# Reviewing a minibinder against a TauD/TfdA-like protein

The target is a TauD/TfdA-like domain-containing protein from Alphaproteobacteria. Its site is a largely hydrophobic face of a β-sheet, bordered by charged residues and an edge strand available for backbone pairing.

Target sequence: MGVRGSHTNADLSFHTDCSSNISPPDYVGLMCVRPALEGGESQLTNWYAVYNKLLETRPDLCARGFQPILFDRQLEHAENEPRVLSRPPFAFDGKISMRYSERLNRQGYKVANQAMDQKTEEMLSAISDILEDPEMRVDLNFKPGQIQWINNASIGHRRTSYIDHPGDPSLRRCLVRMWIRDKGKISYLG

Starting minibinder, 63 residues: MSLEFSPSESFEIVKELVKGDPLLEKAFETLIQIWQDLARAKGMTDEEIEKQLKEALEILFDD

Here is the predicted structure of the unmutated complex.
């Protein structure tokens, strides 16, 4: 239950990294050491495009995104801090920026024992539907030595499910991830 | 029980994983250099960069 999705072979749906942190990283880097046997593709989406599509089709749900929703902090918080973070997924300061993880949003309401309001449910579902459109994403076949750096507030990322090499651990999928945050401590794990 | 490495362990493990493979060694150097360049662009000092670099890295193993 406190395990980050990036540490499993299951499909990791579109999100921004560390969306439940008070101050998420600005940039995320990935380097491929070894790809999976099958699958595990990296997918990217432009949050501006997702936002514009939501605004075009459901402006009422787009408006809801500027109001707070819950994010499960996955026990990665100080002992005296709340289990959930309450923040808007959308922000505008001359440009649209995102803080988004449907998994952490749904889990946030669950761990807080709080019913999700209907508009939030509809917003998450509508965004999920938009993200399922192949035209909303770019598929990347990550090969050894390739590096991906993204703006974590503007670009969403996903990793498809994968099958790893059986038997020999030295052949298993292996990536290196780096985060770039604002100045100060990086003590964001509880 | 979680089997995650600490950030400092992760850095040393990656150095060993890429050792002897010139492509991966250069890729890792490049990854670090870009991190440092972006950190400087955000206003971090060299002292802050040195302190935070090893804490900024994670190895993603599945399972």
């Amino acid at each position: 239950m406190g395990v980050r999705g990036s540490h499993t072979n299951a499909d990791l749906s579109f999100h921004t990294d560390c969306s439940s942190n008070i101050s998420p990283p600005d940039y995320v880097g990935l380097m491929c050491v070894r790809p999976a046997l099958e699958g595990g593709e990296s997918q990217l989406t432009n949050w501006y495009a997702v936002y514009n599509k939501l605004l075009e089709t459901r402006p009422d749900l787009c408006a809801r995104g500027f109001q707070p929703i819950l994010f499960d902090r996955q026990l990665e918080h100080a002992e005296n801090e709340p289990r959930v973070l309450s923040r808007p997924p959308f922000a505008f300061d001359g440009k649209i920026s995102m803080r988004y993880s449907e998994r952490l949003n749904r889990q946030g309401y669950k761990v807080a024992n709080q019913a999700m309001d209907q508009k939030t449910e509809e917003m998450l579902s509508a965004i999920s539907d938009i993200l399922e459109d192949p035209e909303m994403r770019v598929d990347l076949n990550f090969k050894p030595g390739q590096i991906q750096w993204i703006n974590n507030a503007s670009i969403g990322h996903r990793r498809t499910s994968y099958i790893d090499h059986p038997g020999d651990p030295s052949l298993r999928r292996c990536l290196v991830r780096m985060w770039i945050r604002d100045k100060g401590k990086i003590s964001y794990l509880g | 029980m979680s089997l995650e490495f600490s950030p400092s362990e992760s850095f040393e493990i990656v150095k060993e994983l890429v050792k002897g493979d010139p492509l991966l060694e250069k890729a890792f150097e490049t990854l670090i250099q870009i991190w440092q360049d972006l950190a400087r662009a955000k206003g971090m000092t060299d002292e802050e960069i040195e302190k935070q670099l090893k804490e900024a890295l994670e190895i993603l193993f599945d399972d």

The binder's second helix lies across target M31, I147, W149, M178 and I180, and its K42 pairs with target D26 and D182. A short binder strand near the C-terminus hydrogen-bonds to the backbone of target L175 and R177.

All structures here are computed, so every effect on binding is a prediction rather than a measurement. Each trial makes replacements in the template, the best design up to that point.

## Trial 1: W35→F + D63→Q

Binder W35 rests against target W149, M178 and I180 and hydrogen-bonds to the W179 backbone. The binder's terminal D63 only grazes target H7, T8 and N9. The variant's predicted affinity increases, and it becomes the template.

F35 keeps the hydrophobic contacts without the hydrogen bond, which therefore seems dispensable. Q63 settles against target H7 and bonds to its backbone, while binder Q52 gains a bond to the target R181 backbone. Either replacement could account for the gain.

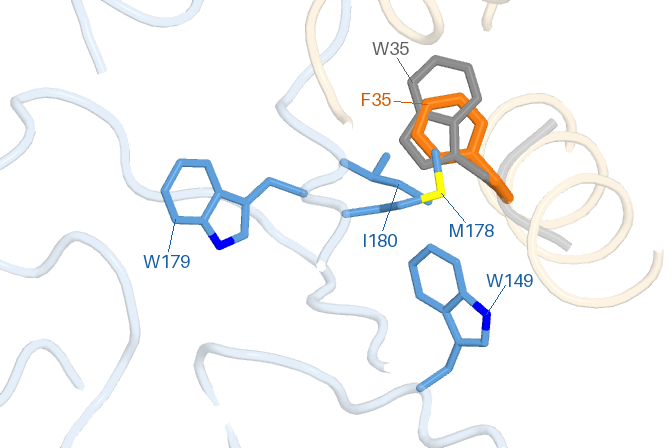
W35→F beside target W149, M178, W179 and I180, with the old side chain gray, the new one orange and target residues blue. Throughout, dashed lines are the polar contacts of just the one model drawn; the discussion ignores those that don't recur across predictions.

## Trial 2: F35→Q + L57→A + E58→K

Binder F35 covers target W149, M178 and I180. On the binder strand, L57 contacts target V176, and E58 forms a salt bridge with target R177 and a hydrogen bond with H7. For this variant, modelled association is strongly disfavored relative to the template.

Q35 brings a polar amide to the same hydrophobic neighbors, and A57 touches target M178 instead of V176. K58 preserves backbone pairing but sets a positive charge beside target R177. Polar burial, reduced packing and repulsion may all contribute.

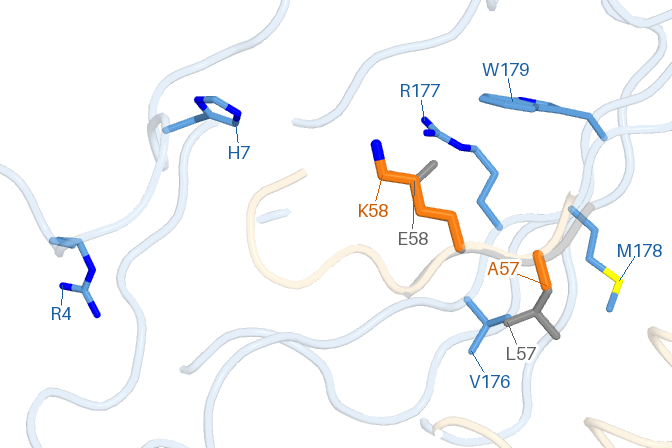
E58→K + L57→A, with target R4, H7 and V176 through W179.

## Trial 3: L23→F + F35→Y

In the binder's second helix, L23 skims target P144 and G145, while F35 occupies the patch around target W149. The binder with these replacements is expected to bind less avidly than the template.

F23 leans on target G145 and Y35 keeps the old ring's partners, but the helix loses contacts elsewhere with target V33, M31 and Y27. The added bulk at either position may disturb how it sits.

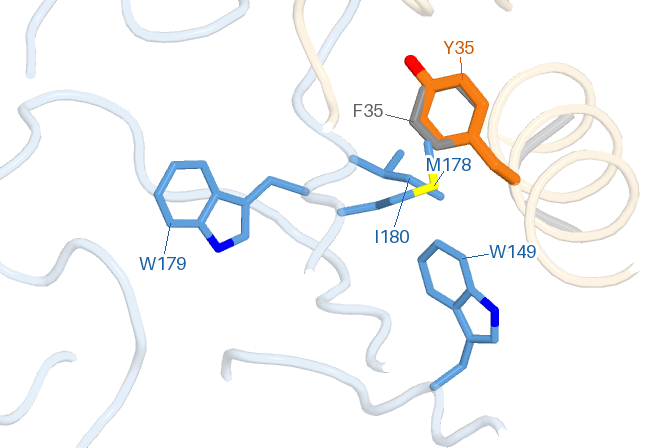
F35→Y among target W149, M178, W179 and I180.

## Trial 4: I32→M + M44→E + I59→N

Binder I32, in the second helix, touches target M178, and M44, in the following loop, touches target K183. On the binder strand, I59 lightly brushes target H7, C174 and L175. Computed affinity decreases sharply.

M32 still reaches target M178, while N59 has no stable partner. E44 bonds to the target K183 backbone but lies near the acidic D182. Binder A56, L57 and E58 also lose interactions, so charge repulsion and a loosened strand are both plausible causes.

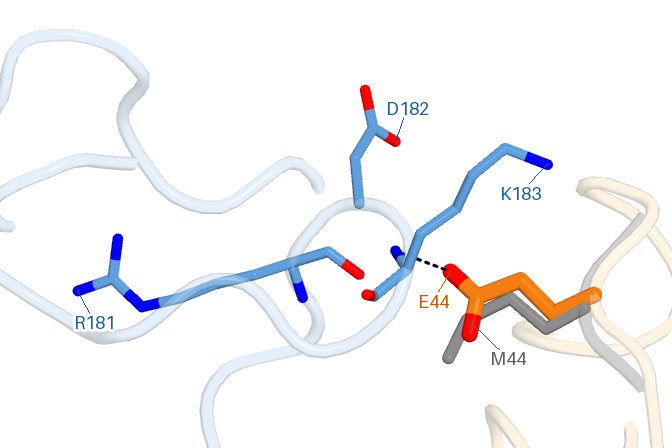
M44→E near target R181, D182 and K183.

## Trial 5: L31→F + I32→V

Binder L31 sits centrally among target M31, I147, W149, V176 and M178, and its neighbor I32 also meets M178. For the binder carrying this pair, predicted association is on par with the template, which is retained.

F31 extends to target G29 and L30, whereas V32 nearly loses M178. The pocket apparently accepts a ring, though contacts lost at binder A56 and Q63 may offset any benefit.

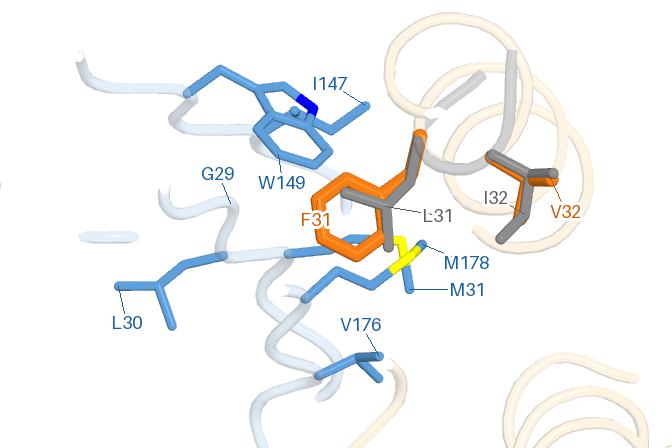
L31→F + I32→V, with target G29, L30, M31, I147, W149, V176 and M178.

## Trial 6: Q52→L + L53→Y

In the binder's third helix, Q52 hydrogen-bonds to the target R181 backbone, and L53 is just within reach of target M178. This variant is predicted to bind about as avidly as the template and is not carried forward.

L52 makes no lasting contact, and Y53 remains marginal to target M178. The bond to R181 seems to matter little in this combination.

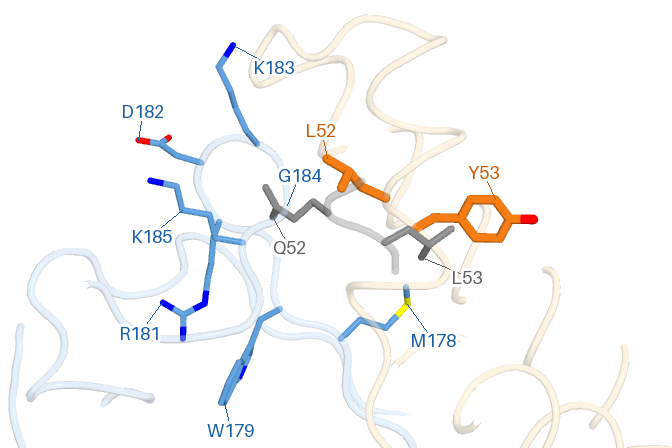
Q52→L + L53→Y, with target M178, W179 and R181 through K185.

## Trial 7: A27→F + K42→Y

Binder A27 fits against target M31 and G145. Farther along the same helix, K42 contacts target Y27 and forms salt bridges with D26 and D182. Predicted affinity falls steeply.

The binder cannot be placed reliably, so there are no new contacts to interpret. The template suggests that phenylalanine could crowd the alanine's space, while tyrosine would forfeit the charge pairing.

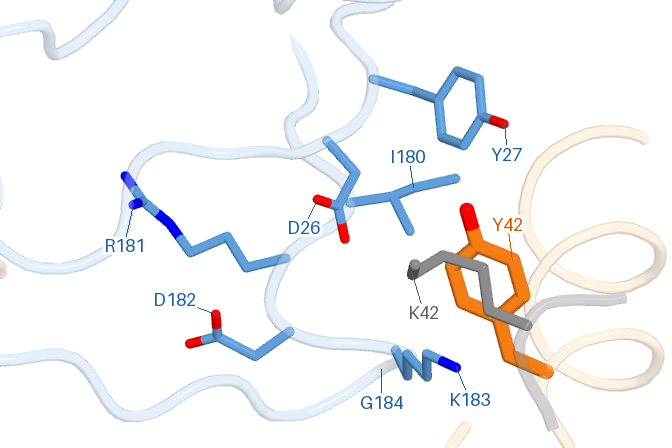
K42→Y, with target D26, Y27 and I180 through G184.

## Trial 8: L24→M + F35→L + L38→G

Along the binder's second helix, L24 meets target V33 and P144, F35 meets target W149, M178 and I180, and L38 meets target Y27, W149 and I180. With these replacements, computed association is heavily disfavored relative to the template.

No dependable bound arrangement emerges. Shrinking neighboring hydrophobic anchors probably removes important packing, and glycine may also destabilize the helix, but the individual effects cannot be separated.

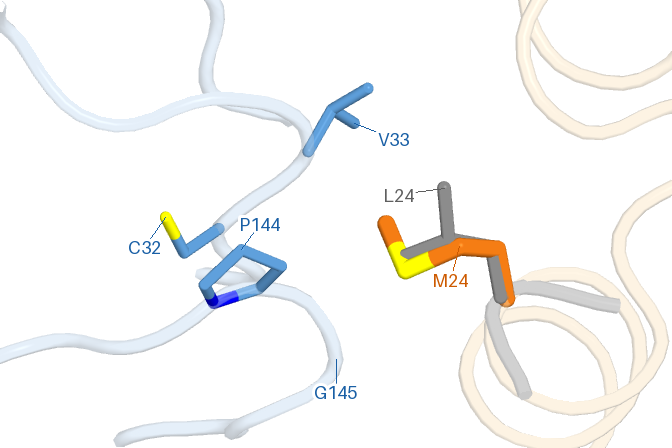
L24→M, with target C32, V33, P144 and G145.

## Trial 9: L38→G + Q52→M

Binder L38 lies against target Y27, W149 and I180, and binder Q52 bonds to the target R181 backbone. The variant is expected to bind less avidly than the template.

G38 retains only a faint contact with target I180, and M52 touches R181 without the hydrogen bond. Since losing that bond is tolerated in trial 6, the missing leucine is the likelier cause.

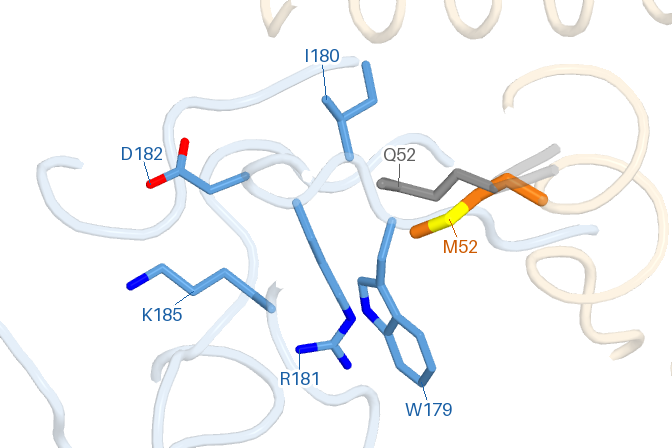
Q52→M near target W179 through D182 and K185.

## Trial 10: V18→A + F35→H

Binder V18, in the first helix, grazes target M31, while binder F35 engages target W149, M178 and I180. The variant's modelled affinity decreases greatly.

A18 has no persistent target contact. H35 keeps the ring's neighbors and restores the hydrogen bond to the target W179 backbone, so contacts alone do not explain the drop. Burying a more polar ring may be costly, or alanine may weaken the binder's own core.

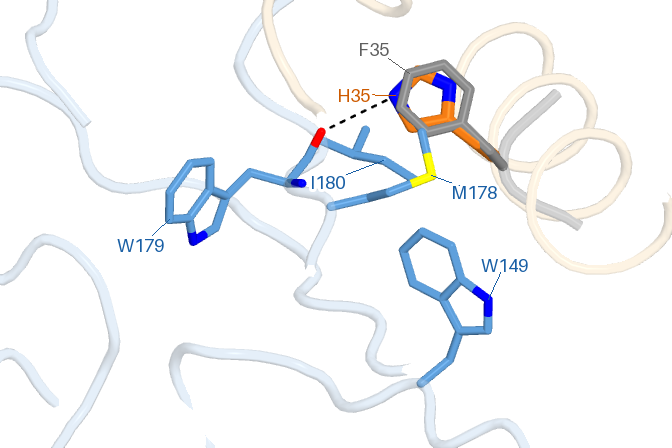
F35→H beside target W149, M178, W179 and I180.

## Trial 11: L17→K + Q52→W

In the binder's first helix, L17 lightly touches target R34 and C174. Binder Q52 rests on target R181 and bonds to its backbone. For this variant, predicted association is disfavored relative to the template.

K17 contacts target C174 but brings its charge close to R34, and W52 finds no regular partner. Repulsion is a reasonable explanation, though lost contacts with target K183 and H7 may add to it.

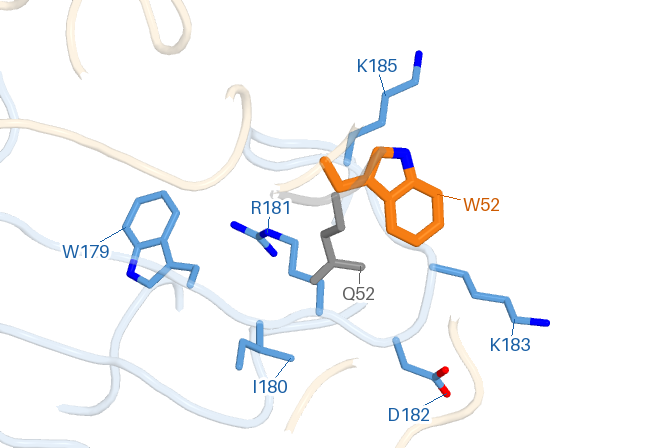
Q52→W, with target W179 through K183 and K185.

## Trial 12: A27→S + Q63→L

Binder A27 nestles against target M31 and G145, and the terminal Q63 bonds to the target H7 backbone. This binder is predicted to bind about as avidly as the template, which stays unchanged.

S27 keeps its neighbors and adds a hydrogen bond to the target G145 backbone. L63 leaves H7 for glancing contacts with target P169 and R172, while binder D62 picks up target T8 and N9. The gains and losses may cancel.

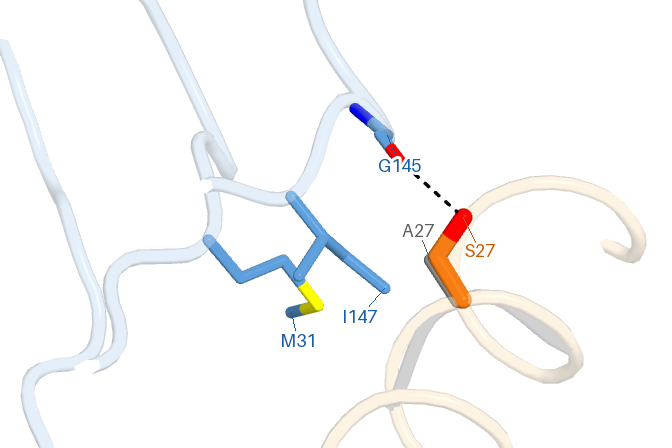
A27→S beside target M31, G145 and I147.

## Trial 13: L31→H + L38→I

Binder L31 occupies the pocket formed by target M31, I147, W149, V176 and M178, while binder L38 covers target Y27, W149 and I180. Computed affinity is roughly maintained, and the template is kept.

H31 additionally reaches target G29 and L30 and hydrogen-bonds to W149 and the V176 backbone. I38 preserves the leucine's contacts. The new bonds may only repay the cost of burying histidine, or isoleucine, which suits helices less well, may mask a gain.

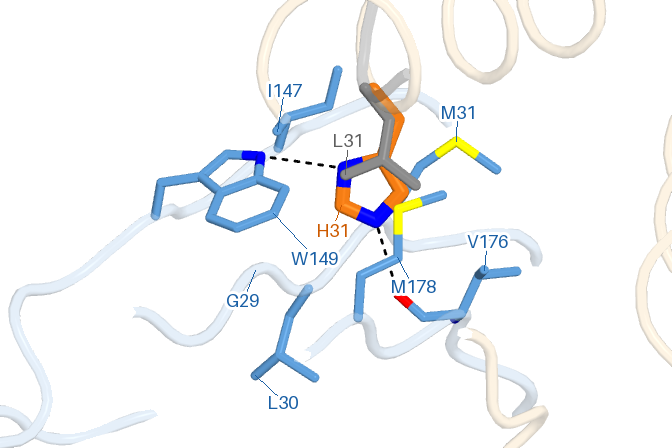
L31→H among target G29, L30, M31, I147, W149, V176 and M178.

## Trial 14: L23→F + L31→H + E58→S

Binder L23 skims target P144 and G145, binder L31 fills the central pocket, and binder E58 engages target H7 and R177. For the binder carrying these replacements, predicted association is favored over the template, and all three are carried forward.

F23 contacts target G145, and H31 again bonds to target W149 and the V176 backbone. S58 keeps the backbone pairing with target R177 and exchanges the salt bridge for a hydrogen bond. Histidine's polar partners may help, but trial 13 shows that they do not guarantee a gain, so the credit belongs to the combination.

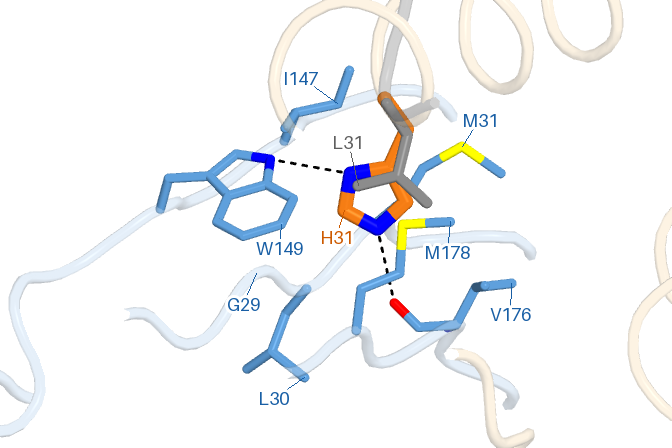
L31→H, with target G29 through M31, I147, W149, V176 and M178.

## Trial 15: F23→L + A56→S

Binder F23 leans on target G145. At the end of the binder's third helix, A56 makes a backbone hydrogen bond with target W179. The variant is expected to bind more avidly than the template and takes its place.

S56 lies against target W179 and hydrogen-bonds to its backbone. The restored L23 only brushes target P144, but binder L24 and A27 regain target V33 and M31, respectively. Those contacts disappear in both F23 variants, suggesting that leucine lets the helix sit better, although serine may contribute as well.

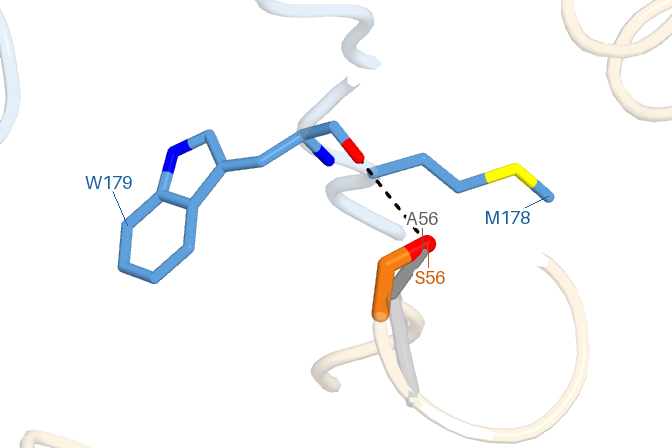
A56→S beside target M178 and W179.

## The resulting design: L31→H + W35→F + A56→S + E58→S + D63→Q

The design from trial 15 is the best overall. Its interface is modelled with confidence, and its predicted binding is far better than that of the starting design.

Final sequence: MSLEFSPSESFEIVKELVKGDPLLEKAFETHIQIFQDLARAKGMTDEEIEKQLKESLSILFDQ

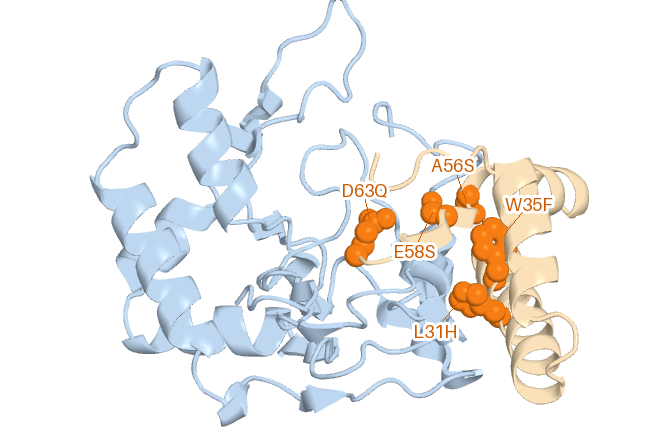
The whole final complex, with the target pale blue, the binder pale orange and side chains that differ from the start as orange spheres.

## What this target wants from a binder

The predictions favor a mostly hydrophobic helix across the target's sheet and a strand paired along its edge. Because replacements always come in groups, preferences at single positions remain inferences.

On the binder helix, they favor phenylalanine at 35 and leucine or isoleucine at 38, covering target W149 and I180. Binder position 31 accepts leucine, phenylalanine or a hydrogen-bonded histidine, which the best design carries. That design also keeps leucine at 24, a small residue at 27, and lysine at 42 facing target D26 and D182.

On the binder strand, they favor backbone pairing from positions 58 and 60 to target R177 and L175, with hydrophobic residues at 57, 59 and 61. Serine suits binder positions 56 and 58, while the terminal position appears more permissive.

The predictions argue against glutamine, histidine or tyrosine at binder position 35, glycine at 38, and like charges beside target R34, R177 or D182. They also suggest avoiding a bulky ring at binder position 23 or 27 and the loss of positive charge at 42.